Substitutions in a minibinder against a DUF2634 protein

The target is a DUF2634 domain-containing protein from Actinomycetes.

Target sequence: MSTRDAREQAAYGHGLLLDDGDLVLEAGRLVEIAGVQNLRQGLELRLATPWASDLLDVRYGLDVRDTFTAALPRPMVKDVLRLSIIRSIASDPRVASVDRVLFDDDPEYLVAHPGVEAARGDVRTALVEITVSPVAPAADVADPTSDPTTGAAATVQVLADVRW

Starting binder: HKLSKEEAKELLEKQAEALKEYFDESPLLDLDVEIEENEEENTVEARFRPKRKDGSDFRIETRLRLPVN

Predicted starting complex, target first:
């Protein structure tokens, strides 16, 4: 395991690989993930989890309360949802910033994903792509060759299917 | 169809209050909100700027604009 991999695992943790919410087995063993992949999966899970559905942490998840969205047309709902997504994602202490939130009917999303048709204005679901800047992994103080610039984190793409 | 200026401001202030409360529940986050009228365009706009309590800003600003009579 490389020094970069060890620092990313220390910064972003490790966990179990999920596929559509189910644990993955290879040769009868649970598959583990670590580092950036663990962070990305955790953020995707956070957005997939309804607000207050976690008995141990009722603030985990995405809040799409009717009081945020009920009287608003789709363009305004999208703006409220951007804030809800930012609030949910940025509550993770491993996240430094949320750089971009693209809905599947935003022009930038359509350019980035050719062949995708824009959602109708009356549809109350969306695919959302979130670009996140994680906190940088700490430099290894025991390694005198450690370079602070090599500790910079790459951005992470998080995908969510949002309904309101 | 179109809200009065006063109705639009009330709606945006209610949304702002709810969203500020939602952000304030996080120990890490704050939300700055400015609500402005634009008489030339007949709109009322709320601008939301998420930020961290440690002073660092996000690179995102979100706007809710309502047309008014």
């Amino acid at each position: 395991m490389s020094t970069r991999d060890a620092r990313e695992q220390a910064a972003y943790g490790h966990g179990l690989l999920l596929d559509d919410g189910d644990l993955v087995l290879e040769a009868g063993r649970l598959v583990e993930i670590a580092g950036v992949q663990n962070l990305r999966q955790g953020l995707e899970l956070r957005l997939a989890t309804p607000w207050a559905s976690d008995l141990l942490d009722v603030r985990y998840g995405l809040d799409v309360r009717d009081t945020f969205t009920a009287a608003l047309p789709r363009p305004m709902v999208k703006d409220v949802l951007r804030l809800s997504i930012i609030r949910s994602i940025a509550s993770d202490p491993r996240v430094a910033s949320v750089d971009r939130v693209l809905f599947d009917d935003d022009p930038e999303y359509l350019v980035a994903h050719p062949g995708v048709e824009a959602a109708r204005g009356d549809v109350r679901t969306a695919l959302v792509e979130i670009t996140v800047s994680p906190v940088a992994p700490a430099a290894d103080v025991a390694d005198p060759t450690s370079d602070p610039t090599t500790g910079a984190a790459a951005t992470v793409q998080v995908l969510a299917d949002v309904r309101w | 169809h179109k809200l009065s200026k006063e109705e639009a401001k009330e709606l945006l202030e209610k949304q702002a209050e709810a969203l500020k409360e939602y952000f304030d529940e996080s120990p890490l986050l704050d939300l700055d909100v400015e609500i402005e009228e634009n008489e030339e365009e007949n709109t009322v706009e709320a601008r939301f700027r998420p930020k961290r309590k440690d002073g660092s800003d996000f690179r995102i600003e979100t706007r809710l604009r309502l047309p008014v009579n």

All structures and binding effects described here are computed predictions, not measurements.

What does R52->P + P67->S do to the starting binder? R52, on its second strand, hydrogen bonds to the backbone of target A90, V95 and A96, while P67, on its third, makes no steady contact.

Result: Predicted affinity falls sharply, and the mutant cannot be placed reliably on the target. Proline cannot donate arginine's hydrogen bonds, a plausible cause, although the substitutions are not tested separately.

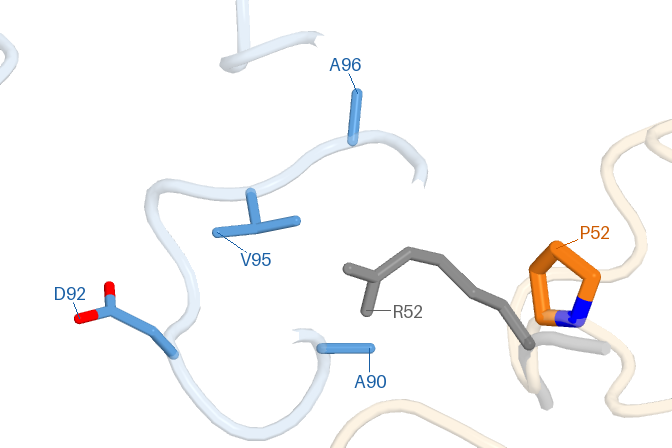
R52->P overlaid on the earlier pose, with the old side chain gray, the new one orange and target A90, D92, V95 and A96 blue. Here and below, any dashes link polar atoms that lie close in one sampled model; the text follows the consensus of the predictions, so the two can differ.

How does L28->Y fare? This binder loop leucine rests against target S91 and P93.

Result: Predicted affinity falls, leaving the starting design as the incumbent, the best so far. No dependable binding arrangement emerges, so poor accommodation of the larger ring is only a guess.

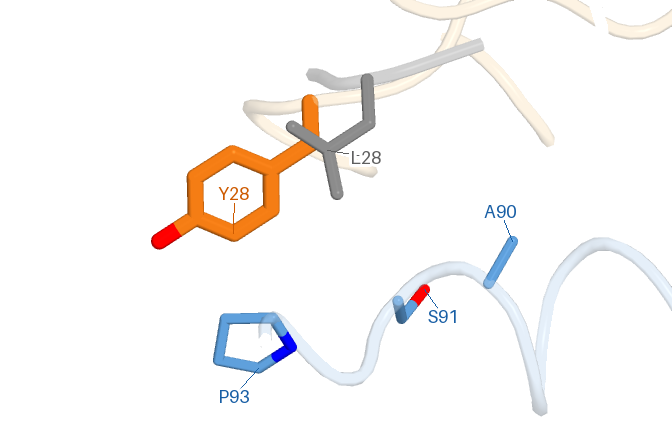
L28->Y beside target A90, S91 and P93.

What follows from I60->A? The isoleucine sits in a binder loop and touches target I86 and R100.

Result: Predicted affinity rises sharply, and this mutant becomes the incumbent. Alanine still touches I86. Binder R52 gains a hydrogen bond to the backbone of target D92, and binder F58 reaches target A96, although binder E25 loses its salt bridge to target R87. The smaller side chain may let the loop settle closer.

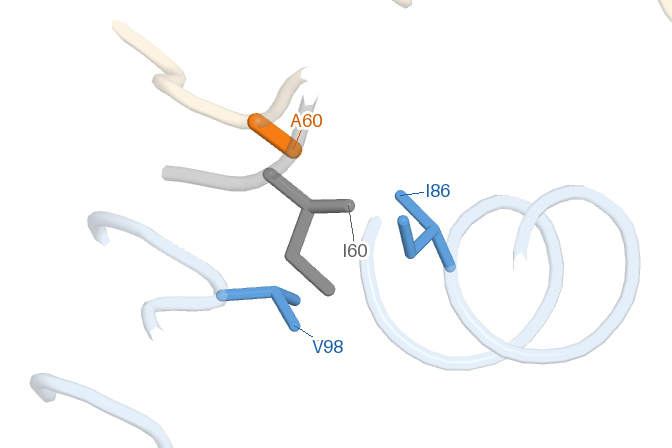
I60->A near target I86 and V98, with the old binder overlaid on the new pose.

What about L11->F + D57->F? L11, in the binder's first helix, has no steady partner, and binder loop residue D57 only grazes target A96.

Result: There is a large fall in predicted affinity. With no reliable pose, contacts cannot show which phenylalanine is responsible.

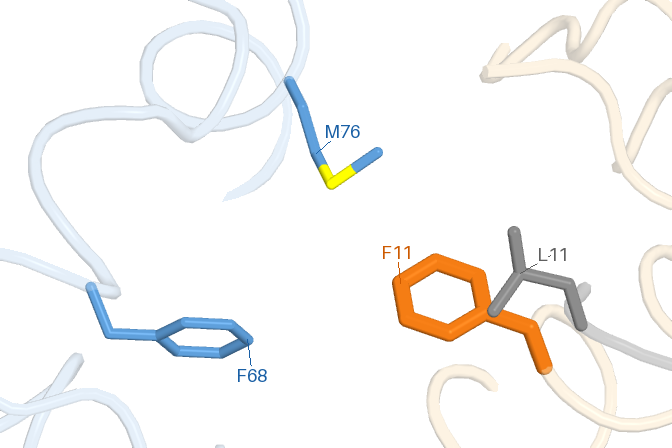
L11->F with target F68 and M76.

How does the binder respond to Y22->L + P50->F? Its helix residue Y22 hydrogen bonds to target S84 and meets target R87 through packing and a backbone hydrogen bond. P50, on its second strand, lies against target L83 and I86.

Result: Predicted affinity falls steeply. L22 touches only target V58, while F50 adds target R87 and binder F58 leaves target I86. Lost hydrogen bonds, crowding by the new ring, or both may be responsible.

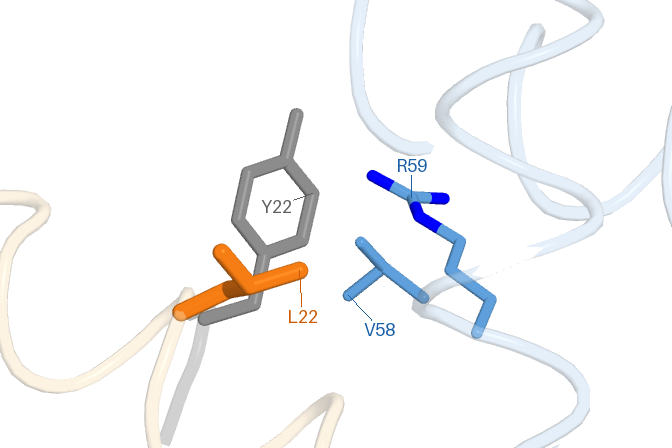
Y22->L near target V58 and R59, with the old binder overlaid on the new pose.

Does E61->Y matter? This binder loop glutamate makes only marginal contact with target I86.

Result: The mutant's predicted affinity falls. Tyrosine is just as marginal, but the binder shifts and its L66 loses target M76, suggesting an indirect effect.

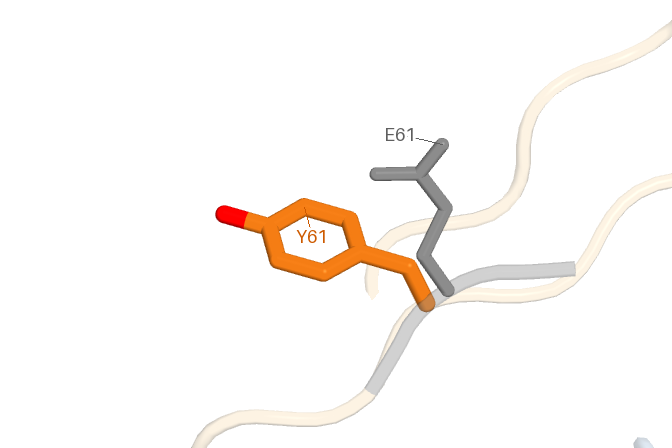
E61->Y, with no target residue near enough to draw.

What happens with D57->W? In the incumbent, this loop aspartate scarcely reaches target A96.

Result: Predicted affinity falls a long way, and the pose becomes uncertain. Both mutants with an aromatic residue here fare badly, so the small, charged aspartate may support the loop's own shape.

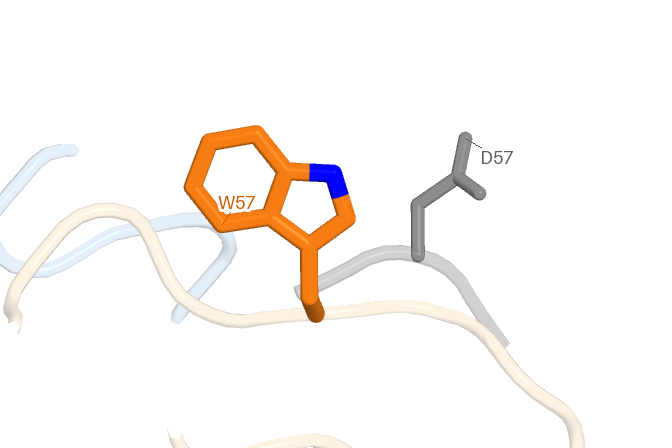
D57->W overlaid on the earlier pose, with no target residue close enough to show.

Where does L29->F lead? The leucine, on the binder's first strand, lies against target R87 and A90.

Result: A steep fall in predicted affinity follows. The ring touches target A90 and S91, binder L28 loses S91, and binder Y22 trades its backbone hydrogen bond to target R87 for a different one. The extra bulk seems to disturb its neighbors.

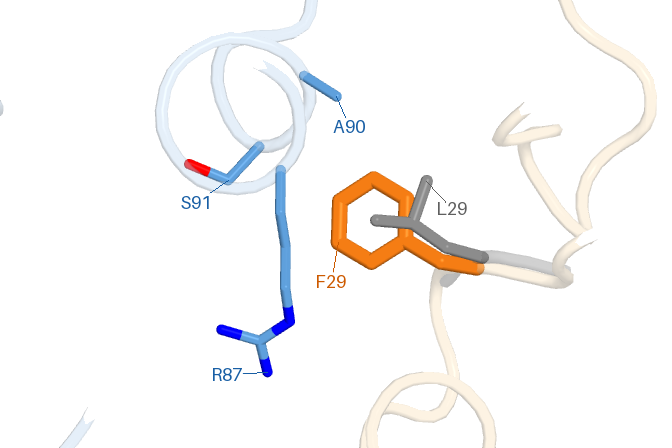
L29->F against target R87, A90 and S91.

What is the effect of F23->Y + R63->T? F23, in the binder helix, contacts target L83 and R87, while R63, on the third strand, just brushes target D79.

Result: Predicted affinity rises, and both substitutions join the incumbent. Y23 keeps the packing and adds hydrogen bonds to the backbone of target L83 and R87, while T63 remains peripheral. Binder L11 also reaches target M76. The new hydroxyl is a plausible cause, though no mutant isolates it.

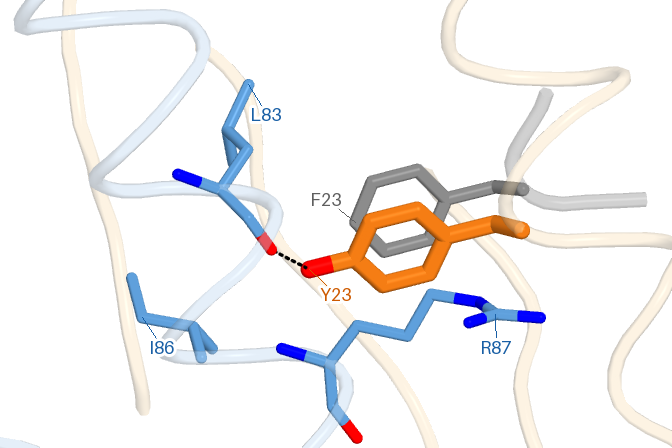
F23->Y with target L83, I86 and R87.

Does R59->K make a difference? This binder loop arginine forms backbone-to-backbone hydrogen bonds with target A96 and V98 and leans on target S97.

Result: Predicted affinity is essentially unchanged, and the incumbent stays. Lysine loses the S97 contact but keeps the backbone pairing, which probably matters more.

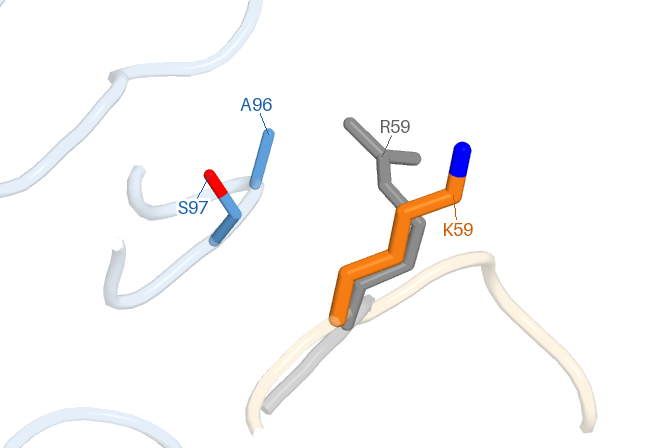
R59->K beside target A96 and S97.

And E7->K + R59->Y? Binder helix residue E7 has no lasting target contact, and binder R59 runs along target A96, S97 and V98.

Result: Predicted affinity holds about level, so neither substitution is kept. K7 finds no partner, and Y59 preserves both backbone pairing and packing, consistent with a position that works mainly through its main chain.

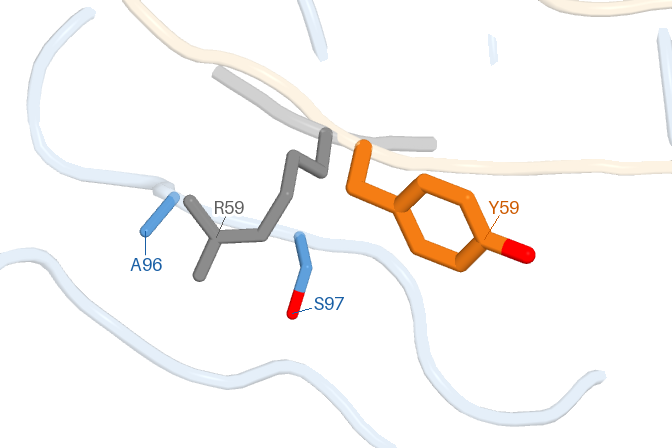
R59->Y beside target A96 and S97.

What comes of P50->I + R59->K? Binder P50 now touches target I86, and binder R59 pairs with the target strand at A96 and V98.

Result: Predicted affinity falls heavily. I50 still touches I86, but K59 loses the backbone pairing, and binder Y22, Y23 and F58 also lose contacts. Since R59->K alone is neutral, replacing the proline is the likely cause, perhaps because its rigid ring positions the following loop.

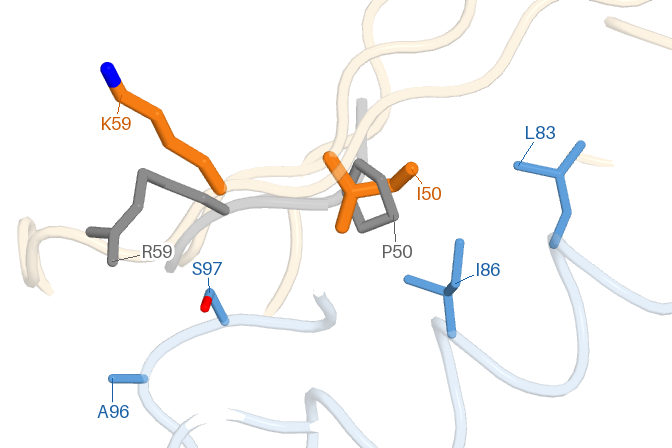
R59->K and P50->I with target L83, I86, A96 and S97.

What does L29->Q bring? This leucine on the binder's first strand still rests on target R87 and A90.

Result: Predicted affinity falls far below the incumbent's. Glutamine touches the same two residues, and the only loss is binder L11's contact with target M76, so the contacts explain little. Burying a polar amide without a hydrogen-bond partner may be costly. Together with L29->F, this suggests that the site suits a nonpolar side chain of moderate size.

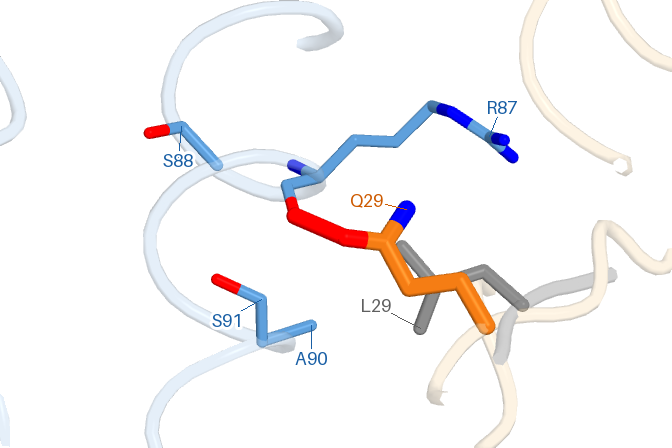
L29->Q beside target R87, S88, A90 and S91.

How does Y22->I + R59->H compare? Binder Y22 sits among target V58, S84 and R87, hydrogen bonding to S84 and R87, while binder R59 lies along target A96 to V98.

Result: Here predicted affinity falls. I22 retains only the R87 interactions, whereas H59 keeps the backbone pairing. Given the tolerance seen at position 59, losing the tyrosine is the likelier explanation, though it is not isolated.

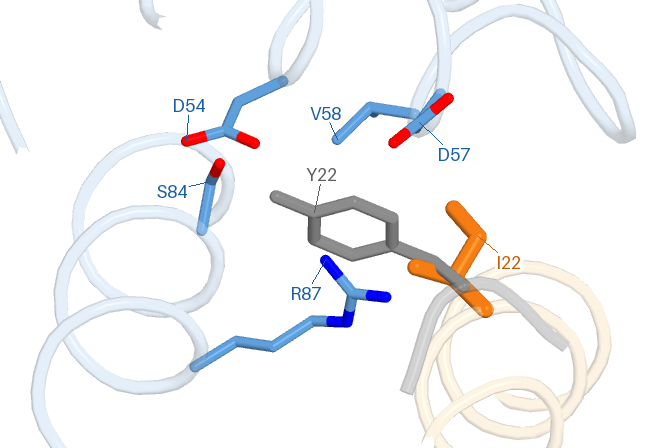
Y22->I among target D54, D57, V58, S84 and R87.

What happens with Q15->V? This glutamine in the binder helix only skims target L62 and V80.

Result: Predicted affinity rises, and the mutant takes over as incumbent. Valine settles against target L62 and M76. Along the same helix, binder E17 gains target R65, binder A18 gains target L62, and binder L11 moves from target M76 to T67. A compact, nonpolar side chain probably suits this hydrophobic patch and lets the helix lie closer.

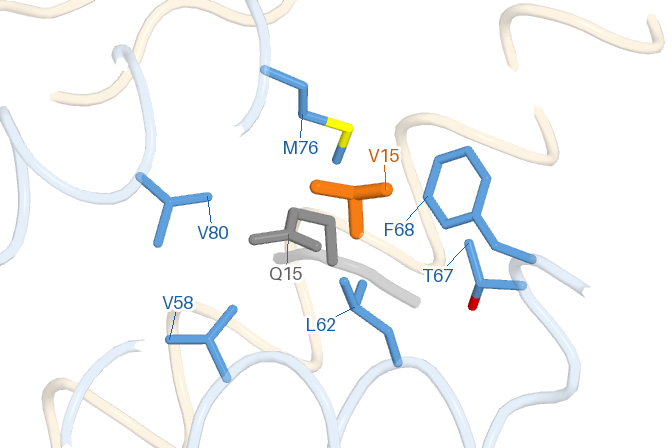
Q15->V among target V58, L62, T67, F68, M76 and V80.

How does P50->I + L64->N turn out? Binder P50 rests on target I86, and L64, on the binder's third strand, lies against target D79.

Result: The fall in predicted affinity is large. N64 adds a hydrogen bond to D79 and I50 reaches target L83 as well as I86, but binder Y22 loses target D57 and exchanges its backbone hydrogen bond to target R87 for another. Every mutant that replaces P50 fares badly, which points to the proline, although a cost from L64->N cannot be excluded.

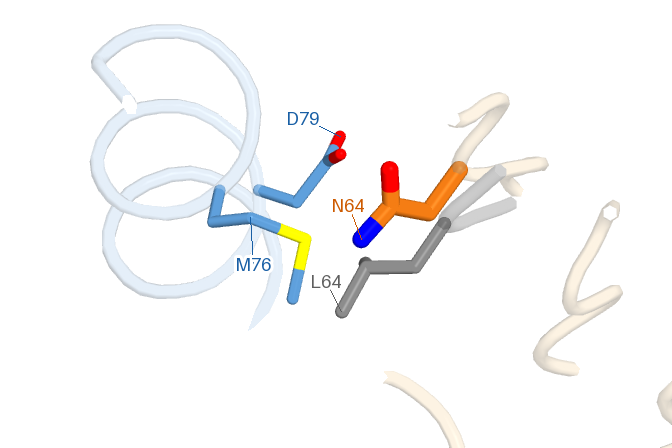
L64->N near target M76 and D79.

Where does F58->Y lead? This binder loop phenylalanine lies across target I86, A90, A96, S97 and V98.

Result: Predicted affinity falls sharply. Tyrosine gains a hydrogen bond to the backbone of V98 but leaves A96. The whole binder shifts, its E17 losing target R65 and its A18 losing target G61. The site may have no room for a hydroxyl unless the binder moves, at a cost that one hydrogen bond does not repay.

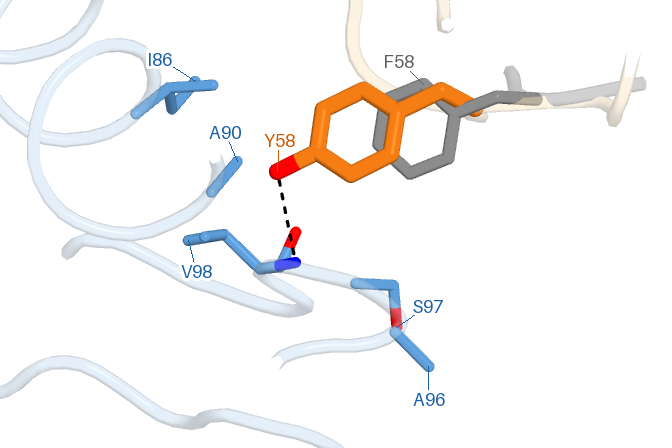
F58->Y among target I86, A90, A96, S97 and V98, with the old binder overlaid on the new pose.

What is the effect of K14->V + Y23->A? In the binder helix, K14 touches target R65, while Y23 lies against target L83 and R87 and hydrogen bonds to their backbone.

Result: Predicted affinity falls by a wide margin. V14 touches target G61 and L62 as well as R65, but A23 has no lasting partner, and binder L11, V15 and E17 each lose a contact. Removing the tyrosine's ring and hydroxyl is the likely cause, although the valine may contribute.

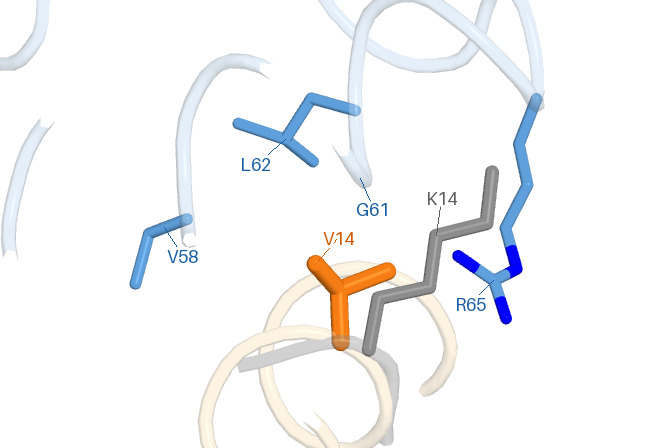
K14->V near target V58, G61, L62 and R65, with the old binder overlaid on the new pose.

The best design overall carries Q15->V + F23->Y + I60->A + R63->T. Its predicted affinity is far above that of the starting binder, and its interface is modelled with confidence.

Final binder: HKLSKEEAKELLEKVAEALKEYYDESPLLDLDVEIEENEEENTVEARFRPKRKDGSDFRAETTLRLPVN

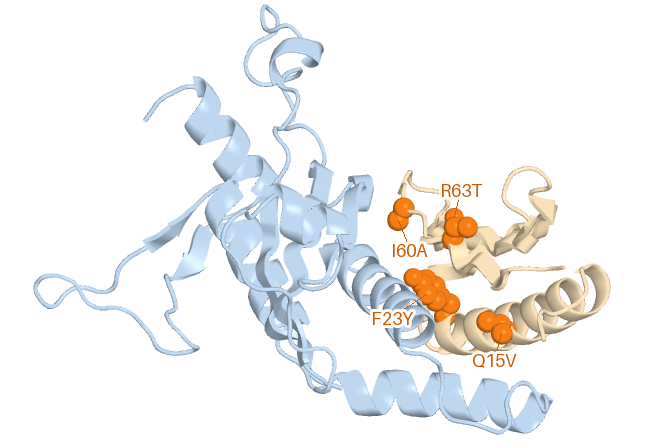
The final complex, with the target pale blue, the binder pale orange and the side chains that differ from the start as orange spheres.

The predictions favor a binder that covers the target helix around L83, I86, R87 and A90 and pairs with the target strand at A96 to V98. On the binder helix, they favor tyrosines at 22 and 23, which combine packing with hydrogen bonds, and a compact nonpolar residue at 15 facing target L62 and M76. Elsewhere on the binder, they favor leucines at 28 and 29, proline at 50, arginine at 52 to reach the target backbone, phenylalanine at 58 and a small side chain at 60. Position 59 accepts lysine or tyrosine with its backbone pairing intact.

The predictions disfavor aromatic residues at binder positions 28, 29, 57 and 61, a polar amide at 29 and an added hydroxyl at 58. Mutants that replace binder Y22, P50 or R52, or trim Y23 to alanine, also lose predicted affinity, though each carries a second substitution.